# Nanobody substitutions against a CYTH domain-containing protein

The target is a CYTH domain-containing protein.

Target sequence: MGIEIERKYLIASAGWRDLVTATQLLRQGYLTAGSGVTVRVRTVDDRLGYITIKSGGSALARAEFEYEVPIADARQMLGYVRGAQIEKLRHLLDLPDGDWVVDEFQGRHAGLLIAEVELESPTRKLDLPDWLGDEVTGDPQYYNSSLAMLVGGEI

Starting nanobody, numbered sequentially along the chain: QVQLQESGGGLVQAGGSLRLSCAASGSISSIITMGWYRQAPGKLRELVAAITRGGRTVYADSVKGRFTISRDNAKNTVYLQMNSLKAEDTAVYYCNARAFEDYKIEKYWGQGTQVTVSS

Folding the sequences together gives this model.
Amino acid sequence: MGIEIERKYLIASAGWRDLVTATQLLRQGYLTAGSGVTVRVRTVDDRLGYITIKSGGSALARAEFEYEVPIADARQMLGYVRGAQIEKLRHLLDLPDGDWVVDEFQGRHAGLLIAEVELESPTRKLDLPDWLGDEVTGDPQYYNSSLAMLVGGEI
Amino acid sequence: QVQLQESGGGLVQAGGSLRLSCAASGSISSIITMGWYRQAPGKLRELVAAITRGGRTVYADSVKGRFTISRDNAKNTVYLQMNSLKAEDTAVYYCNARAFEDYKIEKYWGQGTQVTVSS
């Protein structure tokens, strides 16, 4: 609840796999299309459901409001999303410098790996792991909402 | 819910040492990282050191070689050994815990302990 400050990176090598300490299955989609404000439905391990509203904001920092909803409602709302559902494994990493995850996309985006780190301030310096590729923070091609709407692979 | 109890702050002469402790209680099984931040008057809070459950550490450049973070998992306590203290180390030191709950990191803070280094 508040301002989310994060950076995103592509993955250059497999060194992150030894750091995984927890994994969750995320299934999500977007009830809004093409606006600066997004409304996302997400289920976690088919047990927990959430509605998330994010502002259009800057590439680095966006307002975020998230609410738990009944899992049955979240499952039903996933049927109403625009574009495609996104399915990914979210891996939490055992790293002390920032809150790191690696999203391993499934289905139509299989093969895509994105590292994300949430920071307590925009000026925090990080020692970047050697398995990272290019930073893609603020690149719309790698927003989940854009990936849900992308037609590069057929639905 | 995680509660953090800090101790070990105080006044010390430059070149001296202090050891800070932070004990965690409550929902401690979800804690993945514990660490120390500090804030001097008029400055932003900055990371000093952190340690994961697996023992991986990070240090701010300004404290590398002088400070050592350690963790006693049986007591759910993190320690910061501060050696060769300098005037610029004067600050309020805050214990921090990061817990993984429902696919999110929740952050918990202690109330802070003053460290004052006299020259």

All structures and binding changes here are computational predictions, not lab measurements.

## R56Y

R56Y leaves the nanobody a much weaker predicted binder than the starting design. In CDR2, R56 lies against target L19 and P96 and forms a salt bridge with target D94. Tyrosine offers a nonpolar surface but no positive charge, which may explain the loss. The variant has no reliable modelled pose, so its own contacts are unknown.

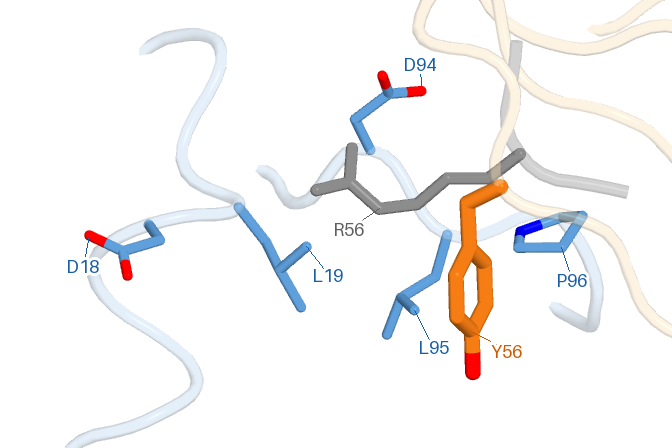
R56Y near target L19, D94 and P96, with the old side chain in gray, the new one in orange and target residues in blue. Each close-up shows one of several predicted models, with close polar atoms joined by dashes; the description keeps to bonds found in a majority of the models.

## I32L/K107N

I32L/K107N seems to diminish predicted affinity sharply. I32 in CDR1 rests on target L92, and K107 in CDR3 pairs with target D99. Leucine keeps the hydrophobic character, whereas asparagine gives up the charge. The lost salt bridge is a possible cause, but the variant cannot be placed with confidence and neither substitution is isolated.

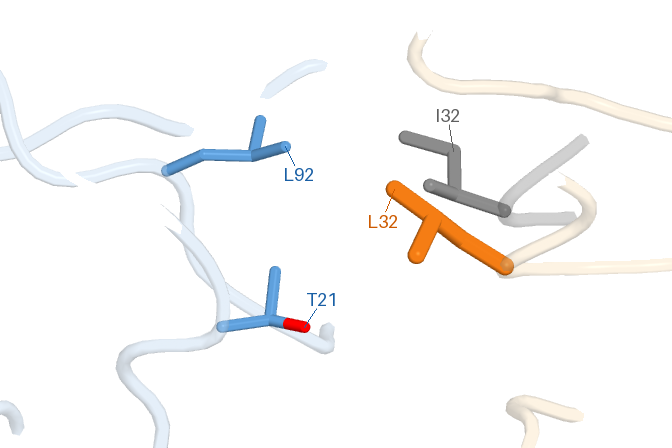
I32L beside target T21 and L92.

## A50W/F100L/Y103M

In silico, the affinity of A50W/F100L/Y103M falls far below that of the current lead, still the starting design. Both aromatics belong to CDR3: F100 covers target A22, Q24 and L92, while Y103 contacts target Q24, R42, V44 and Y50 and hydrogen-bonds to E66. The variant removes both rings and puts a bulky tryptophan in CDR2, where A50 only grazes target P96. Any of these could hurt, and no dependable pose emerges.

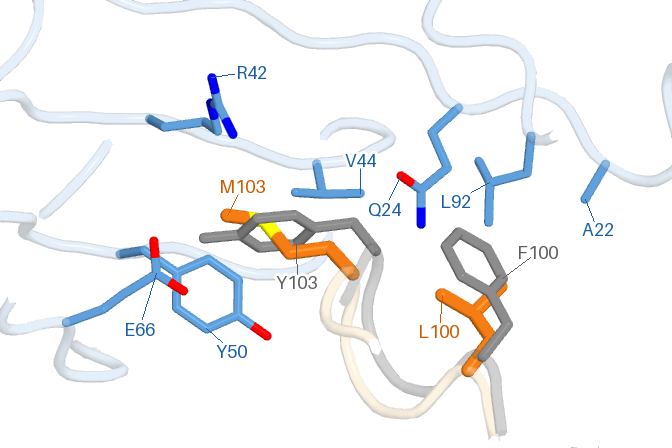
F100L and Y103M among target A22, Q24, R42, V44, Y50, E66 and L92.

## I51M/R53F/R56Q

For I51M/R53F/R56Q, the computed change in binding is a large decrease. Of these CDR2 residues, I51 has no consistent target contact, R53 just brushes target D94, and R56 forms the salt bridge with it. Removing both arginines beside an acidic residue is plausibly costly, though the placement is too uncertain to show what happens.

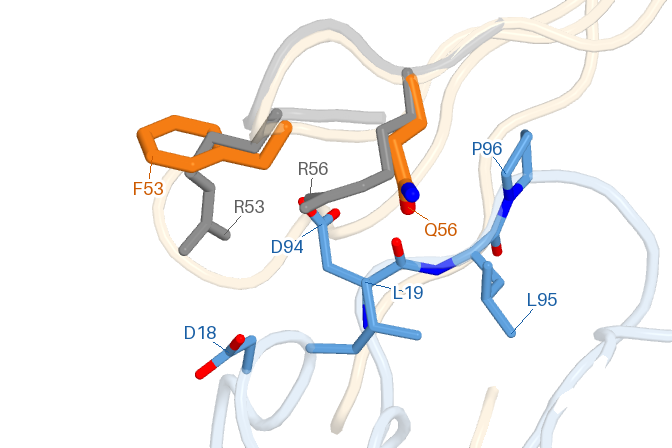
R53F and R56Q, overlaid on the earlier design's pose, near target L19, D94 and P96.

## R56L

The predicted effect of R56L on binding is strongly detrimental, again with no trustworthy pose. Leucine could in principle suit target L19 and P96, but it cannot pair with D94. Tyrosine and leucine each fare badly alone, and glutamine does so in combination, suggesting that this position needs arginine's charge, its reach or both.

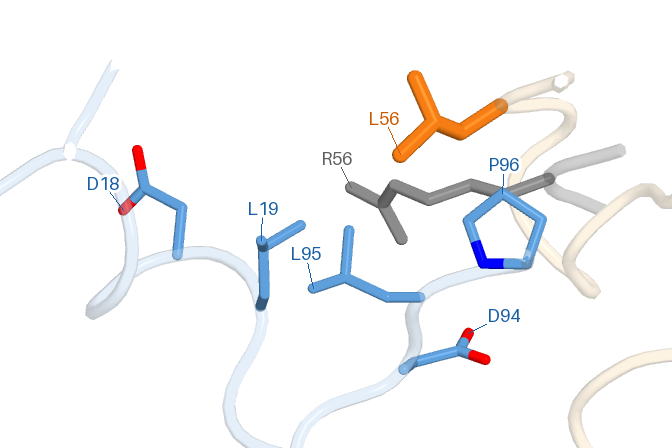
R56L near target L19, D94 and P96.

## G54K/T57V/Y103N

G54K/T57V/Y103N gives a worse predicted binder. In CDR2, K54 leans on target D94, which glycine only skims, and position 57 stays at the fringe of target P96. In CDR3, N103 makes a backbone hydrogen bond with target Q24 and touches V44 and L48, but lacks the tyrosine's contacts with R42, Y50 and E66. Binder R98 also gains contact with target G98. Losing the ring and its hydroxyl is the likeliest cost, though it is not tested alone.

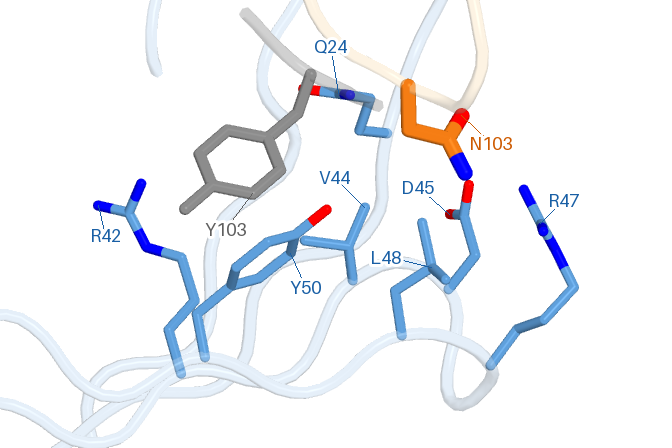
Y103N among target Q24, R42, V44, L48 and Y50.

## I32G/R98N

I32G/R98N leaves the nanobody a weaker binder in the model. Glycine has no side chain to reach target L92, and in CDR3, N98 trades arginine's salt bridge with target D99 for a hydrogen bond. Elsewhere, binder D102 gains a hydrogen bond to target Y50, while binder Y103 leaves target Q24. Lost hydrophobic contact and lost charge could both contribute.

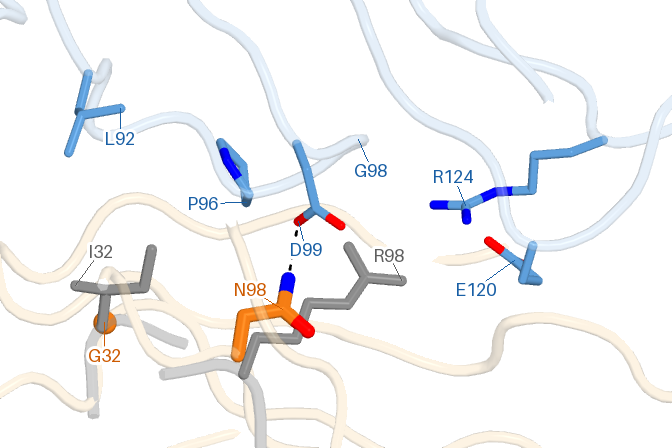
I32G and R98N with target L92, P96, G98 and D99.

## T52A/V58T/K107H

T52A/V58T/K107H seems to enhance predicted affinity, and it becomes the current lead. In CDR2, A52 gives up threonine's hydrogen bond to target D94 but still fits against D94, L95 and P96. T58 keeps valine's contacts with target P96 and D97, and its hydroxyl adds a hydrogen bond to D127. H107 hydrogen-bonds to target D99 in place of the salt bridge, so lysine is not indispensable there.

Binder R53 also gains a backbone hydrogen bond with target D94, and framework D61 pairs with target K125, while binder Y103 loses contact with target R42. The new polar contacts may account for the gain, but no single substitution can take the credit.

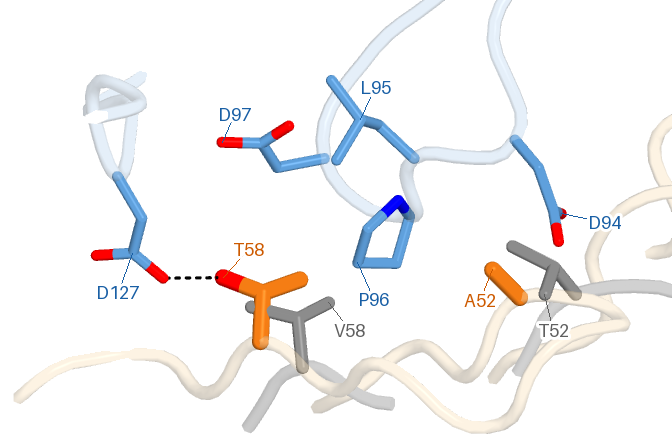
T52A and V58T along target D94, L95, P96, D97 and D127.

## R98G

In silico, R98G's affinity drops steeply relative to the current lead. There, binder R98 hydrogen-bonds to the backbone of target L95 and G98, lies against G98 and forms a salt bridge with D99. Glycine can supply none of these side-chain interactions and may also loosen CDR3. The resulting pose is unreliable.

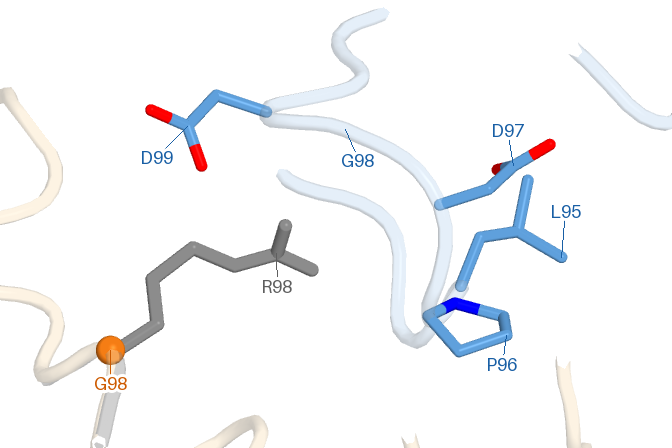
R98G, overlaid on the earlier design's pose, beside target L95, G98 and D99.

## T33L

For T33L, the computed change is a large decrease in binding. T33 in CDR1 makes only glancing contact with target L95 and P96, and the variant has no convincing pose. Leucine may be too bulky here, but the contacts do not explain the result.

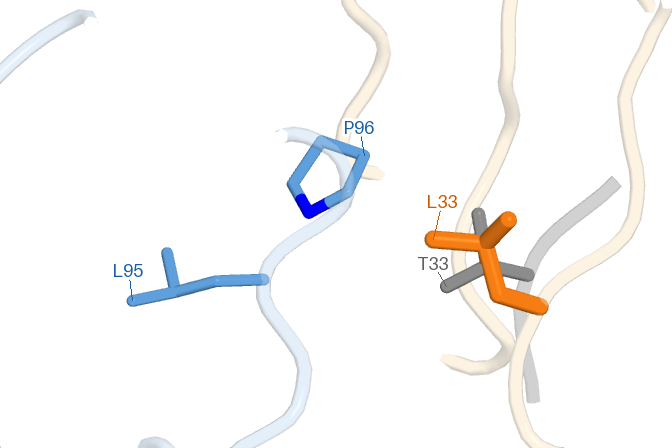
T33L next to target L95 and P96.

## R98K/D102G

The predicted effect of R98K/D102G on binding is roughly neutral, so the current lead stays. K98 preserves the hydrogen bonds to the backbone of target L95 and G98 and the salt bridge with D99. CDR3 position 102 is marginal either way, skirting target L48 and Y50 as aspartate and Q24 as glycine. Binder K104 gains a salt bridge with target E66 and binder H107 settles against target D99, while the pairing of binder D61 with target K125 disappears. Set beside asparagine and glycine, lysine suggests that a long, positive side chain is what matters at 98.

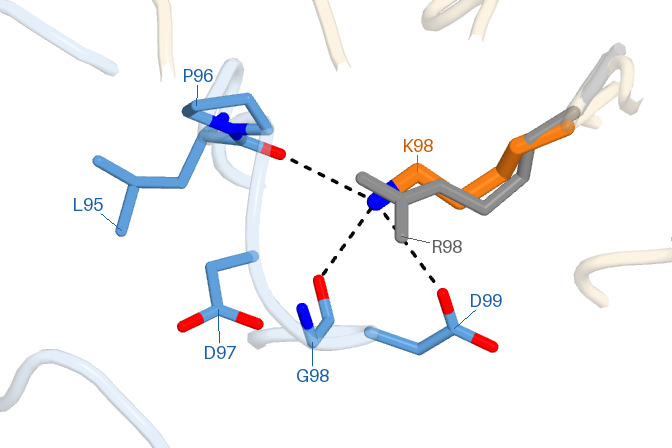
R98K beside target L95, G98 and D99.

## G54E

G54E yields a worse binder in the prediction. The backbone hydrogen bond from position 54 to target D94 survives, but glutamate puts a negative charge close to that aspartate, and repulsion is a likely cause. Binder I32 gains contact with target D94, while binder Y103 pulls away from target Q24 and V44.

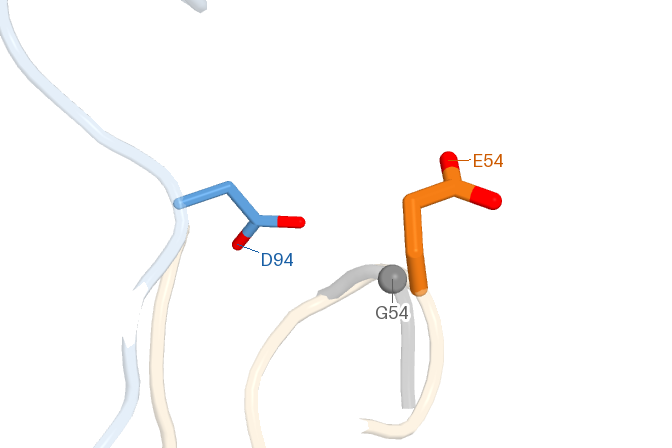
G54E next to target D94.

## I105V

I105V leaves the nanobody a stronger predicted binder and is carried into the current lead. In CDR3, I105 touches target L92 and D99, whereas the shorter valine keeps only D99. Nearby, binder D102 takes over from Y103 in making a backbone hydrogen bond with target Q24, and Y103 leaves Q24 to lie against and hydrogen-bond with target R42. The benefit may therefore be indirect, with a smaller side chain letting the loop sit better.

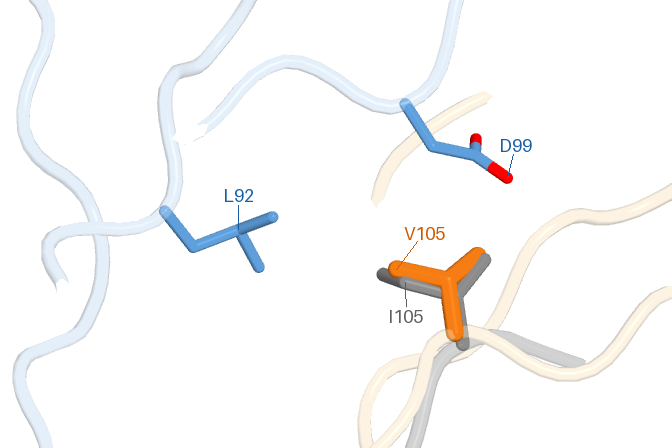
I105V near target L92 and D99.

## T57L/K104N

T57L/K104N seems to reduce predicted affinity greatly. Position 57 remains peripheral to target P96. In CDR3, K104's salt bridge with target E66 is gone, and N104 only grazes target Y50. Binder Y103 shifts from target R42 toward Q24, D45 and R47, and binder D102 loses its backbone hydrogen bond with target Q24. The lysine may hold this loop in place, although a contribution from T57L cannot be excluded.

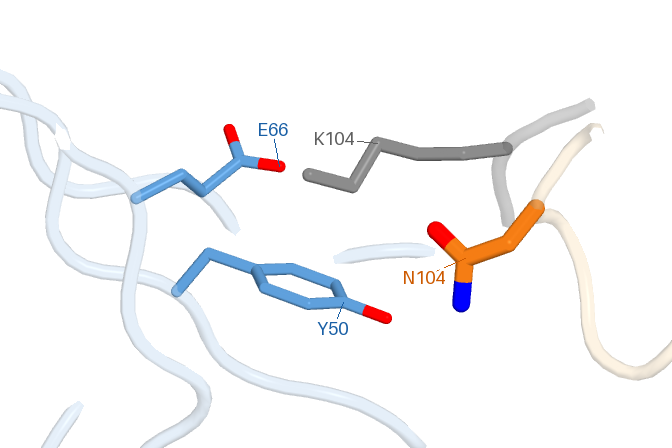
K104N near target Y50 and E66.

## I32L/G54A

In silico, I32L/G54A improves affinity over the current lead and replaces it. L32 rests on target L92 as isoleucine does, and A54 keeps the backbone hydrogen bond with target D94 without adding charge. The contacts are essentially unchanged and do not explain the gain. Leucine's acceptance here points toward K107N as the trouble in I32L/K107N, though the background differs.

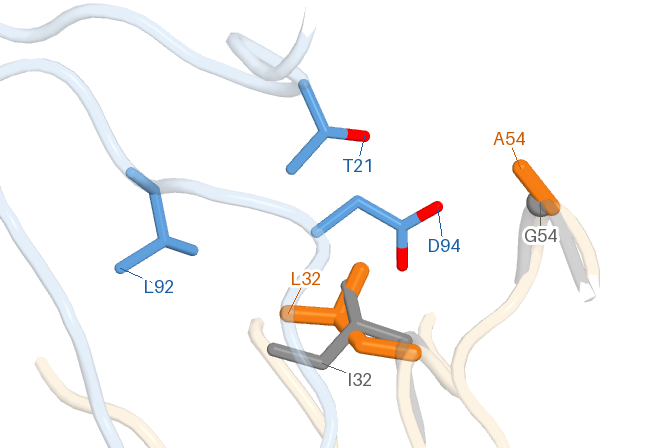
I32L and G54A with target T21, L92 and D94.

## I51T/R98Q

For I51T/R98Q, the computed change in binding is a large decrease, with no credible pose. I51 hardly reaches target P96, while binder R98 contacts target G98 and pairs with D99. Neutral glutamine cannot form that salt bridge, which fits the other results at 98, though I51T could also disturb CDR2.

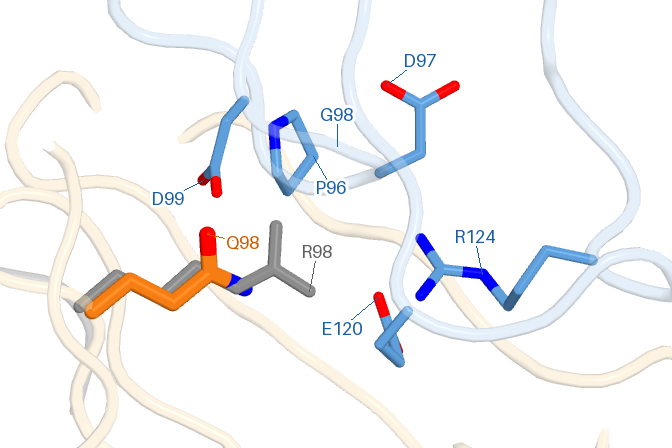
R98Q, overlaid on the earlier design's pose, near target P96, G98 and D99.

## The best design and what this target wants

The best design carries I32L/T52A/G54A/V58T/I105V/K107H. It has a confidently modelled interface and is predicted to bind far better than the start.

Final sequence: QVQLQESGGGLVQAGGSLRLSCAASGSISSILTMGWYRQAPGKLRELVAAIARAGRTTYADSVKGRFTISRDNAKNTVYLQMNSLKAEDTAVYYCNARAFEDYKVEHYWGQGTQVTVSS

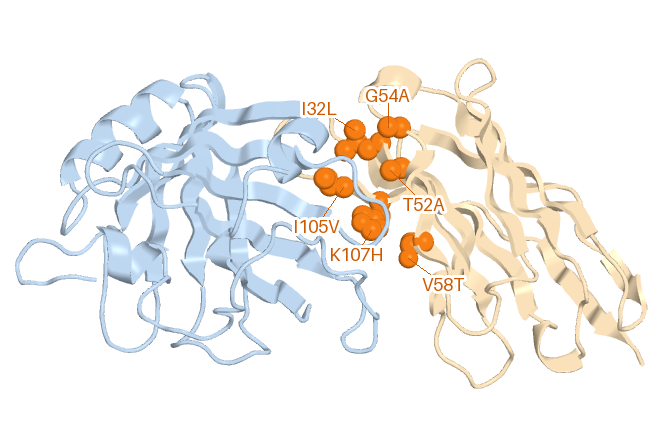
The whole final complex, with the target in pale blue, the binder in pale orange and side chains that differ from the start as orange spheres.

Along the target's acidic D94–D99 loop, the predictions favor a long, positive side chain at binder position 98 to pair with D99, and arginine at 56. In the final model R56 lies against target L19 and P96 without its original salt bridge, so its shape may matter alongside its charge. Small, uncharged residues suit binder positions 52 and 54, threonine at 58 reaches target D127, and histidine at 107 hydrogen-bonds to target D99.

On the target's strands, the predictions favor hydrophobic cover for L92, supplied in the final model by binder L32, F100 and V105. They also favor tyrosine at binder position 103, against target R42, V44, Y50 and E66, and lysine at 104, paired with target E64 and E66. Support for F100, Y103 and K104 comes from their contacts and from combined substitutions only.

The predictions argue against neutral replacements at binder positions 56, 98 and 104, an acid at 54, leucine at 33, and removal of the CDR3 aromatics at 100 and 103.